Student: The target is uridylate kinase: MKIDVVIKVGGSLGTWKGIGKLLDSIERWKGSTNVLVVPGGGVFADLVRAEYRRSRLSERAAHRMAVLAMDQYGLQLCDLASRAEPASSLNQVMQVIRGGRLPVYLPSRSLARRDPFKPSWEVTSDSIAAYIAGLVKADALLLLKSVDGIFARDPKIDPSAPLLPSVARSHLSRYSGVDREFGRWLNGIDCCWIINGTRQARVKEWLESGKTVGTCVVMRGVRQNKQD

The starting nanobody is: DVQLQASGGGSVQAGGSLRLSCVASQNVLRTNLIGWYRQVPGSQRERVALIVGDHLIYAGSVEGRFTISRDNAKNSIYLQMNNLKPEDSAVYYCRAFGRGFYWGQGTQVTVSS

Folding the sequences together gives this model.
């Protein structure tokens, strides 16, 4: 048994009232796809960031606390959904899947044992989710955000900025949609998409066909498919 | 149930060519994540050539020698393999995504020096 897709649930989705229904719907829409959910940091990571500034925490302590915040957000997601269960090891992930439920990964235990990241705020849950996708040898990574994907310019500054339907992996650091280190962790991932998780039909469409409105991260291509 | 049927494998001398075909029982081959993998006994399957959305992605070891293509009318994908080398010898599998990941039966490719 193998994890096929890692779905990262962005922290901003934790305050969206539809998140529990989305997670239960993913369990129905995935068909035979083995999905692992990786949580972002949610409001819990925001508190770590505020405390880092206020208490002058070391970057090592703040990084560790931010990883624990991902566990807290993951537990919140499991409570808000009816068919999601937390898992802290690959064995537990597989047990949740065999039980017909959606595993939500709690990363703190595995990262406590081995953490490949330099503590810094330039590494976020996006990079951690990509790292986990590599560890479980997933074929695809889907990032669920509260925006439509990666834009040519920050849409908060320029609302007319166009959504980019694709971005080369090597160019990801040029844009504000993911953290600066994200592209470096995509080794071995065949397919990576960034889509708006509040647009539930797009999540369904992606699980059904591997494409929807959003941004496709292009790993390495020699020719573009121009057929049909 | 989706069924993928791969064919076109065989034996060929180094420098030769083969064309693999994969036909689906349903329109799953119109997906936006589909392609070819290969496996040498005792090793993990490796990606050979993928169609990801509007992009074609090749393993570095086959780039310039292999070409993936799709014919939606025939519900098929193909792998044209040119200038074959002994290290290309493997079982080749097709794979498609859509509410699951589906594997074809493997087809053996053997390249003799």
């Amino acid at each position: 048994m193998k994890i096929d897709v890692v779905i990262k649930v962005g922290g901003s989705l934790g305050t969206w009232k539809g998140i529990g229904k989305l997670l239960d719907s993913i369990e129905r829409w995935k068909g035979s796809t083995n999905v692992l959910v990786v949580p972002g940091g949610g409001v819990f990571a925001d508190l770590v960031r505020a405390e880092y500034r206020r208490s002058r925490l070391s970057e090592r302590a703040a990084h560790r606390m931010a990883v624990l915040a991902m566990d807290q957000y993951g537990l919140q997601l499991c409570d808000l959904a009816s068919r999601a269960e937390p898992a802290s090891s690959l064995n537990q992930v597989m047990q949740v899947i065999r039980g017909g439920r959606l595993p939500v990964y709690l990363p703190s235990r595995s990262l406590a044992r081995r953490d490949p990241f330099k503590p810094s705020w330039e590494v976020t849950s996006d990079s951690i989710a990509a790292y986990i996708a590599g560890l479980v040898k997933a074929d695809a990574l889907l990032l669920l955000k509260s925006v439509d994907g990666i834009f040519a310019r920050d849409p908060k500054i320029d609302p007319s900025a166009p959504l980019l339907p694709s971005v080369a992996r090597s160019h990801l650091s040029r844009y504000s949609g993911v953290d600066r280190e994200f592209g470096r962790w995509l080794n071995g991932i065949d397919c990576c998409w960034i889509i708006n998780g509040t647009r539930q039909a797009r999540v369904k469409e992606w699980l059904e066909s591997g494409k929807t409105v959003g941004t496709c991260v292009v790993m390495r291509g020699v020719r573009q498919n121009k057929q049909d | 149930d989706v069924q993928l049927q791969a064919s076109g494998g065989g034996s060929v001398q180094a420098g030769g060519s083969l064309r693999l075909s994969c036909v689906a029982s349903q329109n799953v081959l119109r997906t936006n994540l589909i392609g070819w993998y290969r496996q040498v006994p005792g090793s993990q399957r490796e990606r050979v050539a993928l169609i990801v959305g509007d992009h074609l992605i090749y393993a570095g070891s086959v780039e310039g020698r292999f070409t993936i293509s799709r014919d939606n009318a025939k519900n098929s994908i193909y792998l044209q393999m040119n200038n074959l080398k002994p290290e290309d010898s493997a079982v080749y599998y097709c794979r498609a995504f859509g509410r699951g990941f589906y594997w074809g039966q493997g087809t053996q490719v053997t390249v003799s020096s």

How does it sit?

Tutor: The structures and outcomes here are a model's predictions, plausible but unmeasured. Numbering is sequential along each chain, not by an antibody scheme.

In the binder's CDR3, F97 rests against target W206, L207, S209 and G210. Binder R99 and G100 make backbone hydrogen bonds, while R95 and F101 meet target D4 and D139. CDR1 lies by target S209, and CDR2 reaches from target D190 to the C-terminal tail.

Student: Which way does binding move with G100Y?

Tutor: It is predicted to deteriorate sharply. The glycine backbone hydrogen-bonds to target T33, whereas the tyrosine variant has no reliable pose. The loop may need glycine's small size or backbone freedom.

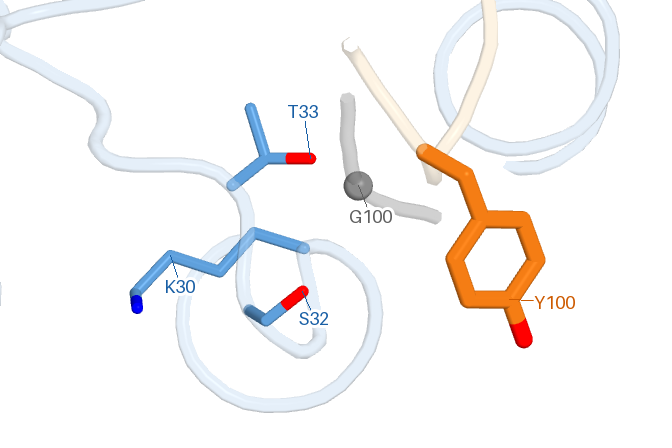
G100Y near target K30, S32 and T33, with the old side chain gray, the new one orange and target residues blue. The close-ups each come from a single predicted structure, whose polar contacts are dashed; some don't hold up in repeat predictions, and the text doesn't count them.

Student: What is the verdict on R99F?

Tutor: Very unfavourable for predicted binding. Arginine pairs its backbone with target S32 and L207 and leans on E208. Phenylalanine only grazes E208. Those bonds belong to the backbone, but the side chain probably helps position it.

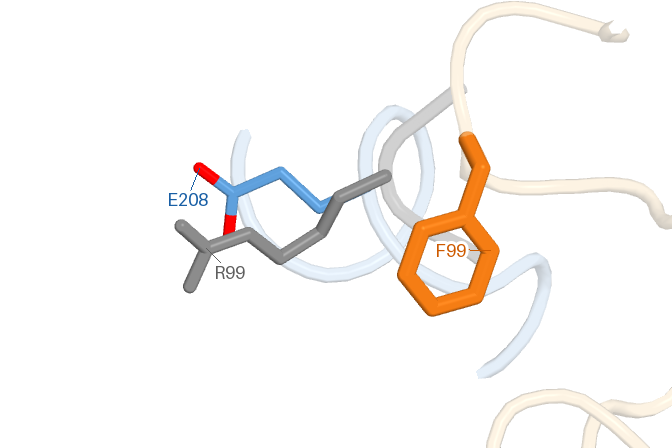
R99F beside target E208, with the old binder laid onto the new pose.

Student: How would R99V change the interaction?

Tutor: It is expected to weaken it greatly. No dependable pose remains to support those bonds. Short, beta-branched valine may suit this stretch of loop poorly.

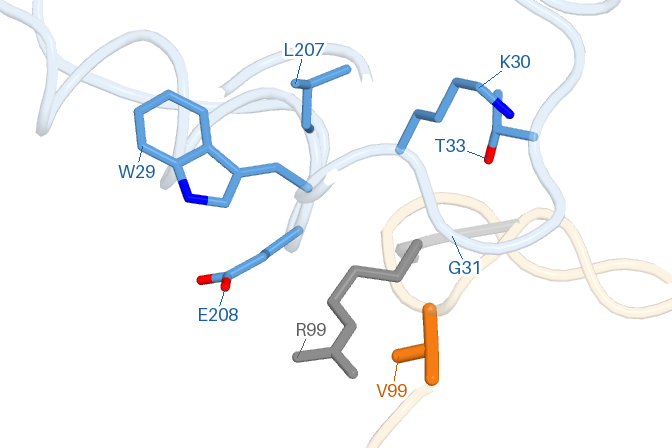
R99V with target W29, K30, G31, T33, L207 and E208.

Student: Is N32Y enhancing, neutral or detrimental?

Tutor: Detrimental to predicted affinity. Tyrosine keeps the backbone pairing with target S209 and reaches C191, W193 and C216. However, asparagine's side-chain bond to S209 disappears, as does binder L33 and V52 packing against target C191. The ring may gain its contacts by displacing its neighbours.

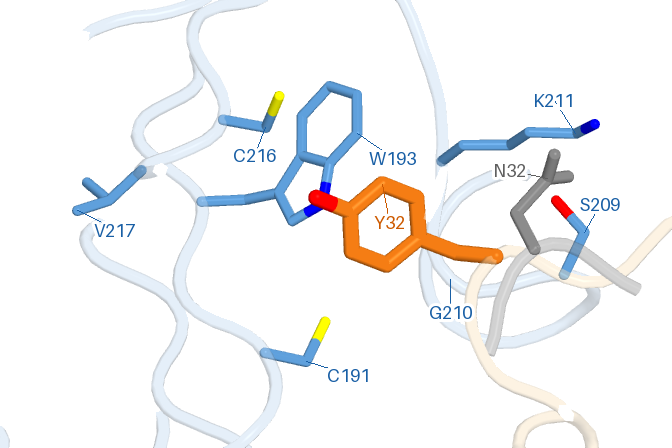
N32Y among target C191, W193, S209, G210, K211 and C216.

Student: Is Y102L better, worse or a tie?

Tutor: Far worse, as modelled. Tyrosine only brushes target S32, and leucine has no lasting contact. The salt bridge from binder D54 to target K211 is lost, but the local contacts don't explain so large a drop.

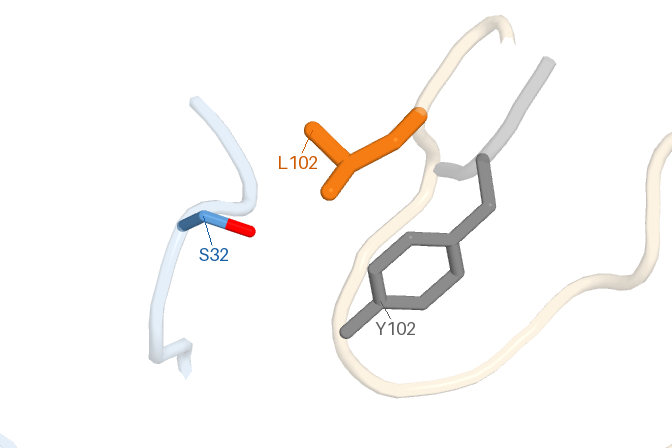
Y102L beside target S32.

Student: Does N32Y with F97W enhance affinity over the baseline?

Tutor: No, predicted affinity is greatly diminished. Tyrosine again reaches target W193. Tryptophan keeps target W206 and G210, adds A140 and C191, and hydrogen-bonds to the L207 backbone, while binder R99 loses its own bond there. Two larger rings may crowd the site, though F97W's effect alone is unknown.

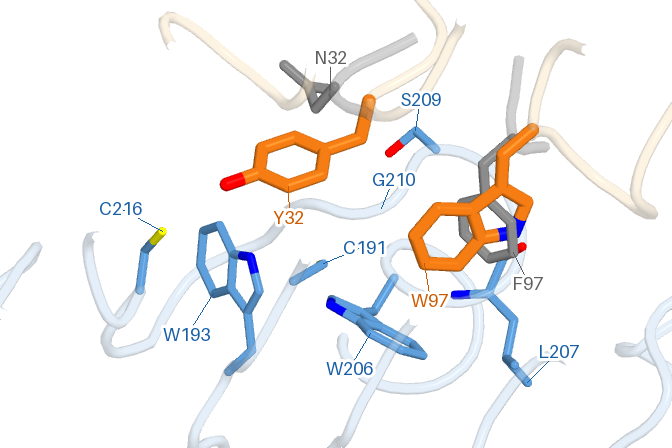
N32Y and F97W with target C191, W193, W206, L207, S209 and G210.

Student: In which direction does I51Q take binding?

Tutor: Predicted binding improves, and I51Q enters the baseline. Neither side chain touches the target steadily. Binder I57 gains contact with target M219, while binder L56 loses its backbone pairing with target V222. The benefit may be indirect, as the contacts offer no clear cause.

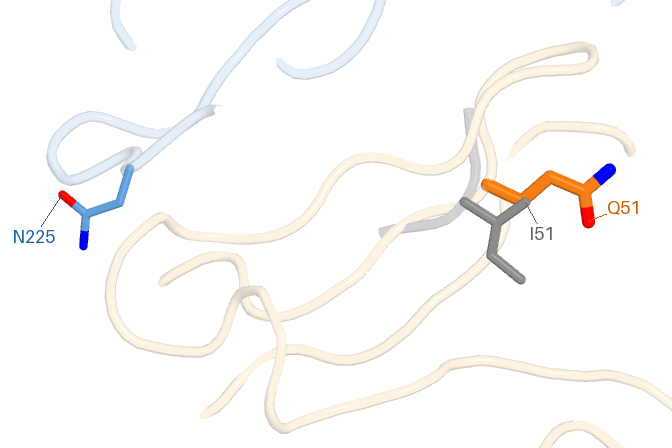
I51Q with target N225.

Student: How would you judge G53N with R99K?

Tutor: Very unfavourable, with computed binding falling steeply. Asparagine, like glycine, makes only glancing contact near target W193. Lysine pairs its backbone with target E208 but loses arginine's bonds to W29, S32 and L207. Positive charge alone may be insufficient, although either substitution could drive the loss.

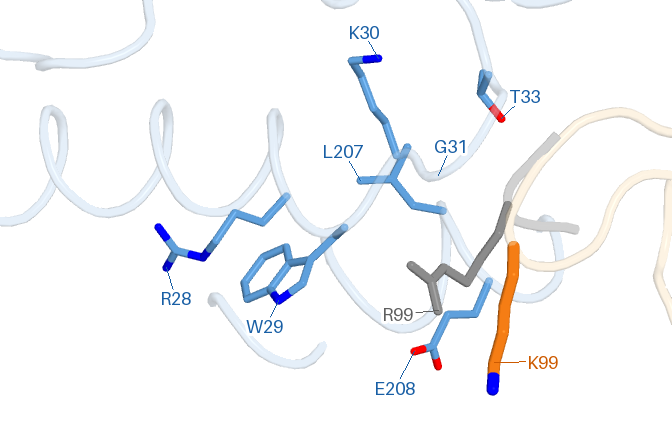
R99K with target W29, G31, T33, L207 and E208.

Student: What would F101N do to the interaction?

Tutor: It would severely weaken it, by prediction. The ring lies against target D4 and D139, and with asparagine the binder cannot be placed reliably. A broad surface may matter more here than a polar group, even beside aspartates.

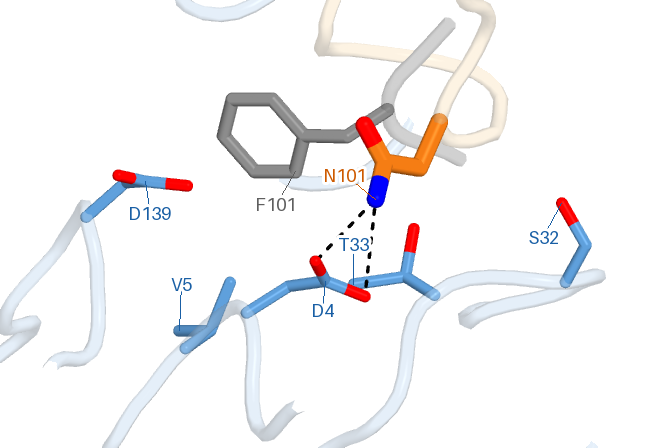
F101N with target D4, V5, S32, T33 and D139.

Student: How would you classify R99Y?

Tutor: Strongly detrimental to modelled affinity. Arginine's bonds to target W29, S32 and L207 give way to an uncertain pose. As with phenylalanine, a ring seems a poor substitute for its long, flexible side chain.

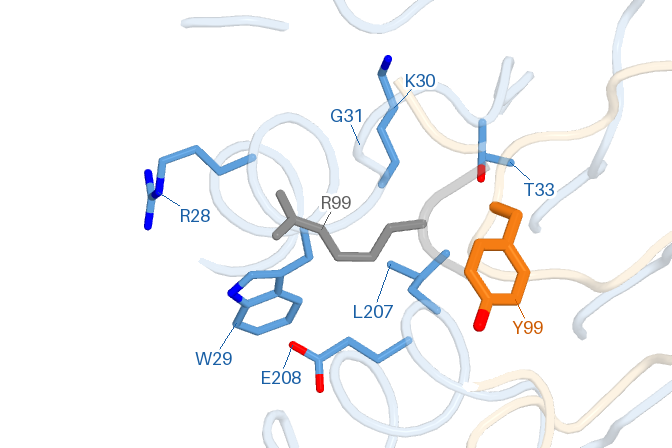
R99Y laid onto the earlier design's pose, near target W29, G31, T33, L207 and E208.

Student: Better, worse or a tie for H55N?

Tutor: Better in the predictions, so it joins I51Q in the baseline. Histidine hydrogen-bonds to target S166 and touches V218, while asparagine keeps only V218. The smaller residue may fit more easily, but the contacts alone don't explain the gain.

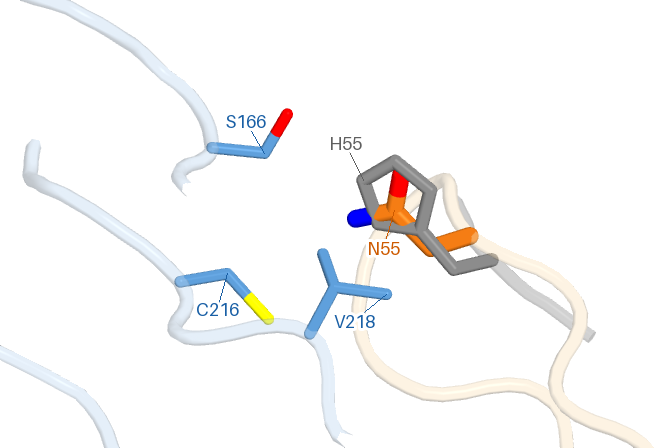
H55N with target S166, C216 and V218.

Student: Does I57P raise affinity above that baseline?

Tutor: No, expected affinity falls far below it. Isoleucine sits against target V218 and M219, and the proline variant finds no convincing pose. Proline restricts the backbone and removes its amide hydrogen, which could distort CDR2.

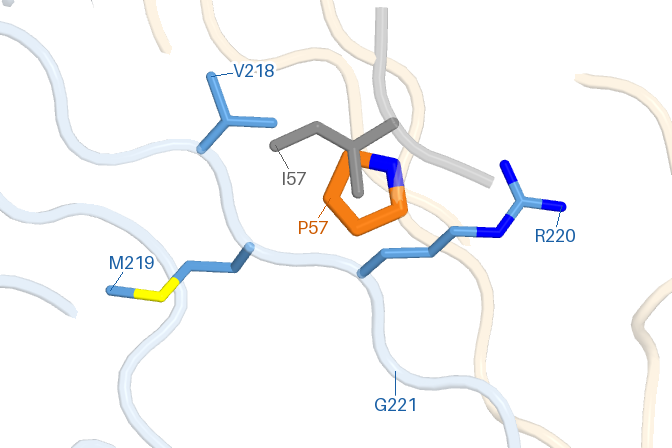
I57P with target V218, M219, R220 and G221.

Student: Which way does Y102R move binding?

Tutor: Steeply downward, as computed. Tyrosine's faint contact with target S32 gives way to an unresolved pose. Since leucine also fares badly, the ring may support the binder's own loop.

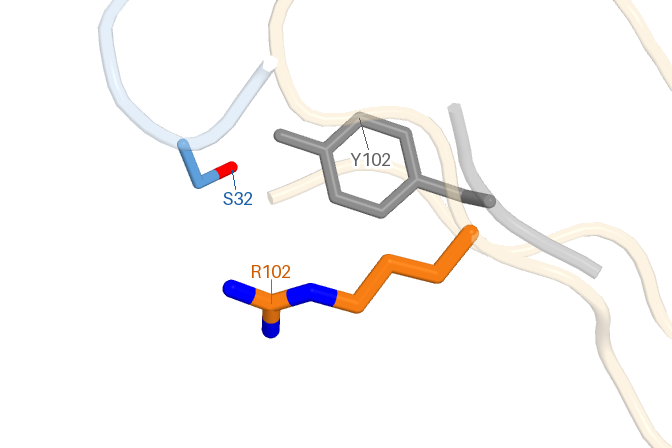
Y102R beside target S32.

Student: And the verdict on N55T?

Tutor: Highly unfavourable for predicted binding. The pose shifts, and threonine meets target G221 instead of V218. Binder Y37 loses its bond to target D190, and binder R99 loses one to target S32. Small and polar is evidently not enough, and threonine's branching may be the difficulty.

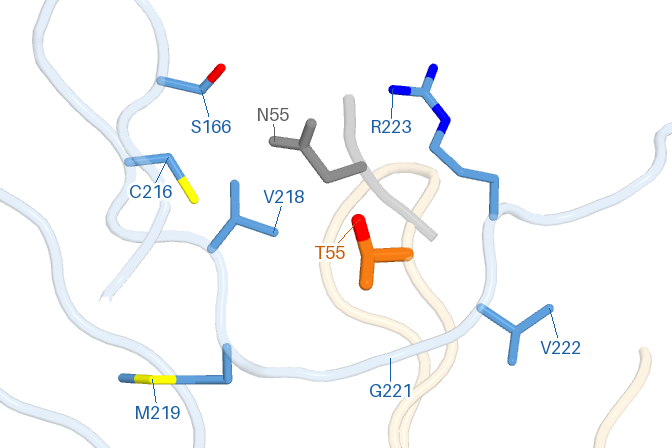
N55T with target S166, C216, V218, M219 and G221.

Student: How would N32G with I57L alter the interaction?

Tutor: They are predicted to strengthen it, and both enter the baseline. Glycine gives up contact with target K211 but retains the backbone pairing with S209. Leucine keeps target M219 and trades V218 for D190 and R220, perhaps fitting better because it branches farther from the backbone. Neither substitution can be credited alone. The bridge from binder D54 to target K211 disappears, so it seems dispensable.

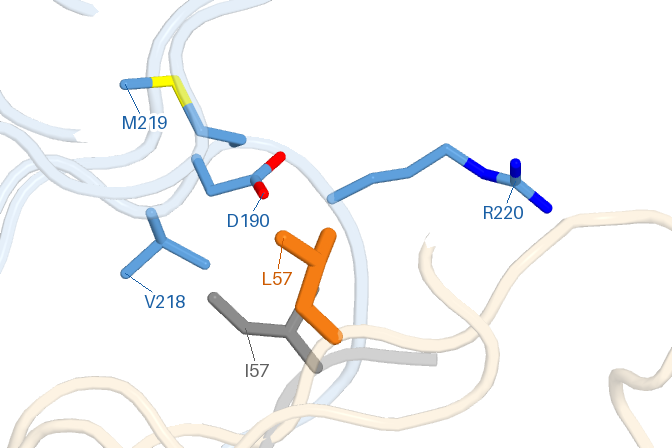
I57L with target D190, V218, M219 and R220.

Student: Is L50H with F101S enhancing, neutral or detrimental?

Tutor: Severely detrimental to predicted affinity. Leucine covers target D190 and phenylalanine covers target D4 and D139, but the variant has no trustworthy pose. Both substitutions put polar groups in place of nonpolar packing surfaces, and this trial cannot separate their effects.

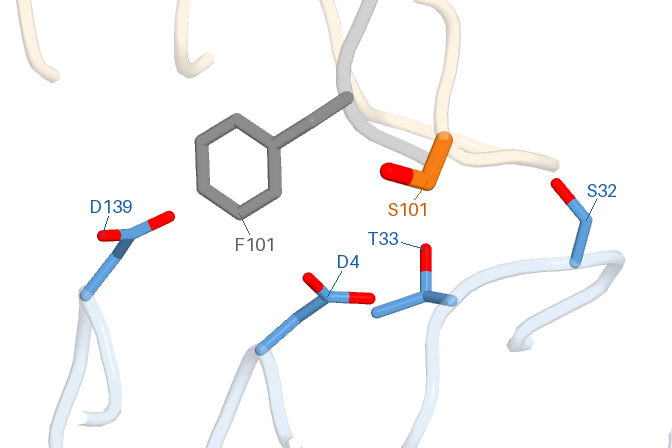
F101S with target D4, S32, T33 and D139.

Student: Which design comes out best overall?

Tutor: The one carrying N32G, I51Q, H55N and I57L, predicted to bind far better than the start: DVQLQASGGGSVQAGGSLRLSCVASQNVLRTGLIGWYRQVPGSQRERVALQVGDNLLYAGSVEGRFTISRDNAKNSIYLQMNNLKPEDSAVYYCRAFGRGFYWGQGTQVTVSS

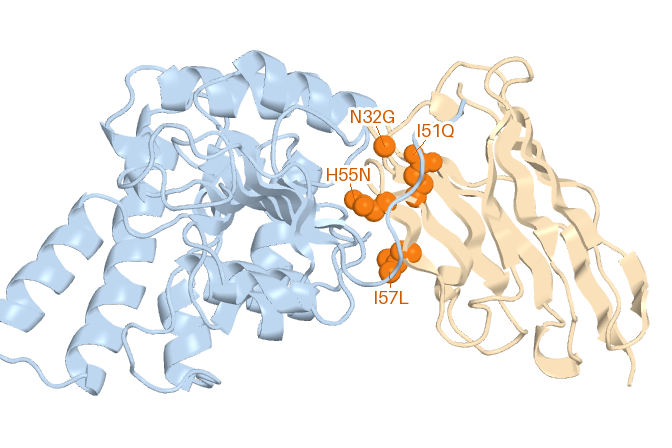
The final complex, with the target pale blue, the binder pale orange and side chains that differ from the start as orange spheres.

Student: What does this target want from a binder?

Tutor: The predictions favour keeping CDR3 intact. That means phenylalanine at binder position 97 against target W206 and L207, arginine at 99 and glycine at 100 for backbone bonds to target S32, T33 and L207, and phenylalanine at 101 over target D4 and D139. Binder Y102 is preferred despite scant contact.

The best design also retains salt bridges from binder R95 to target D139 and from binder R47 to target D190, with binder L50 alongside the latter. In CDR2, the predictions favour glutamine at 51, asparagine at 55 against target V218, and leucine at 57 against target M219 and R220, that leucine being paired with glycine at 32 in CDR1.

They disfavour rings at binder positions 32, 99 and 100, valine at 99, threonine at 55, proline at 57 and small polar residues at 101. Preserving the loops' fit appears to matter more than adding contacts.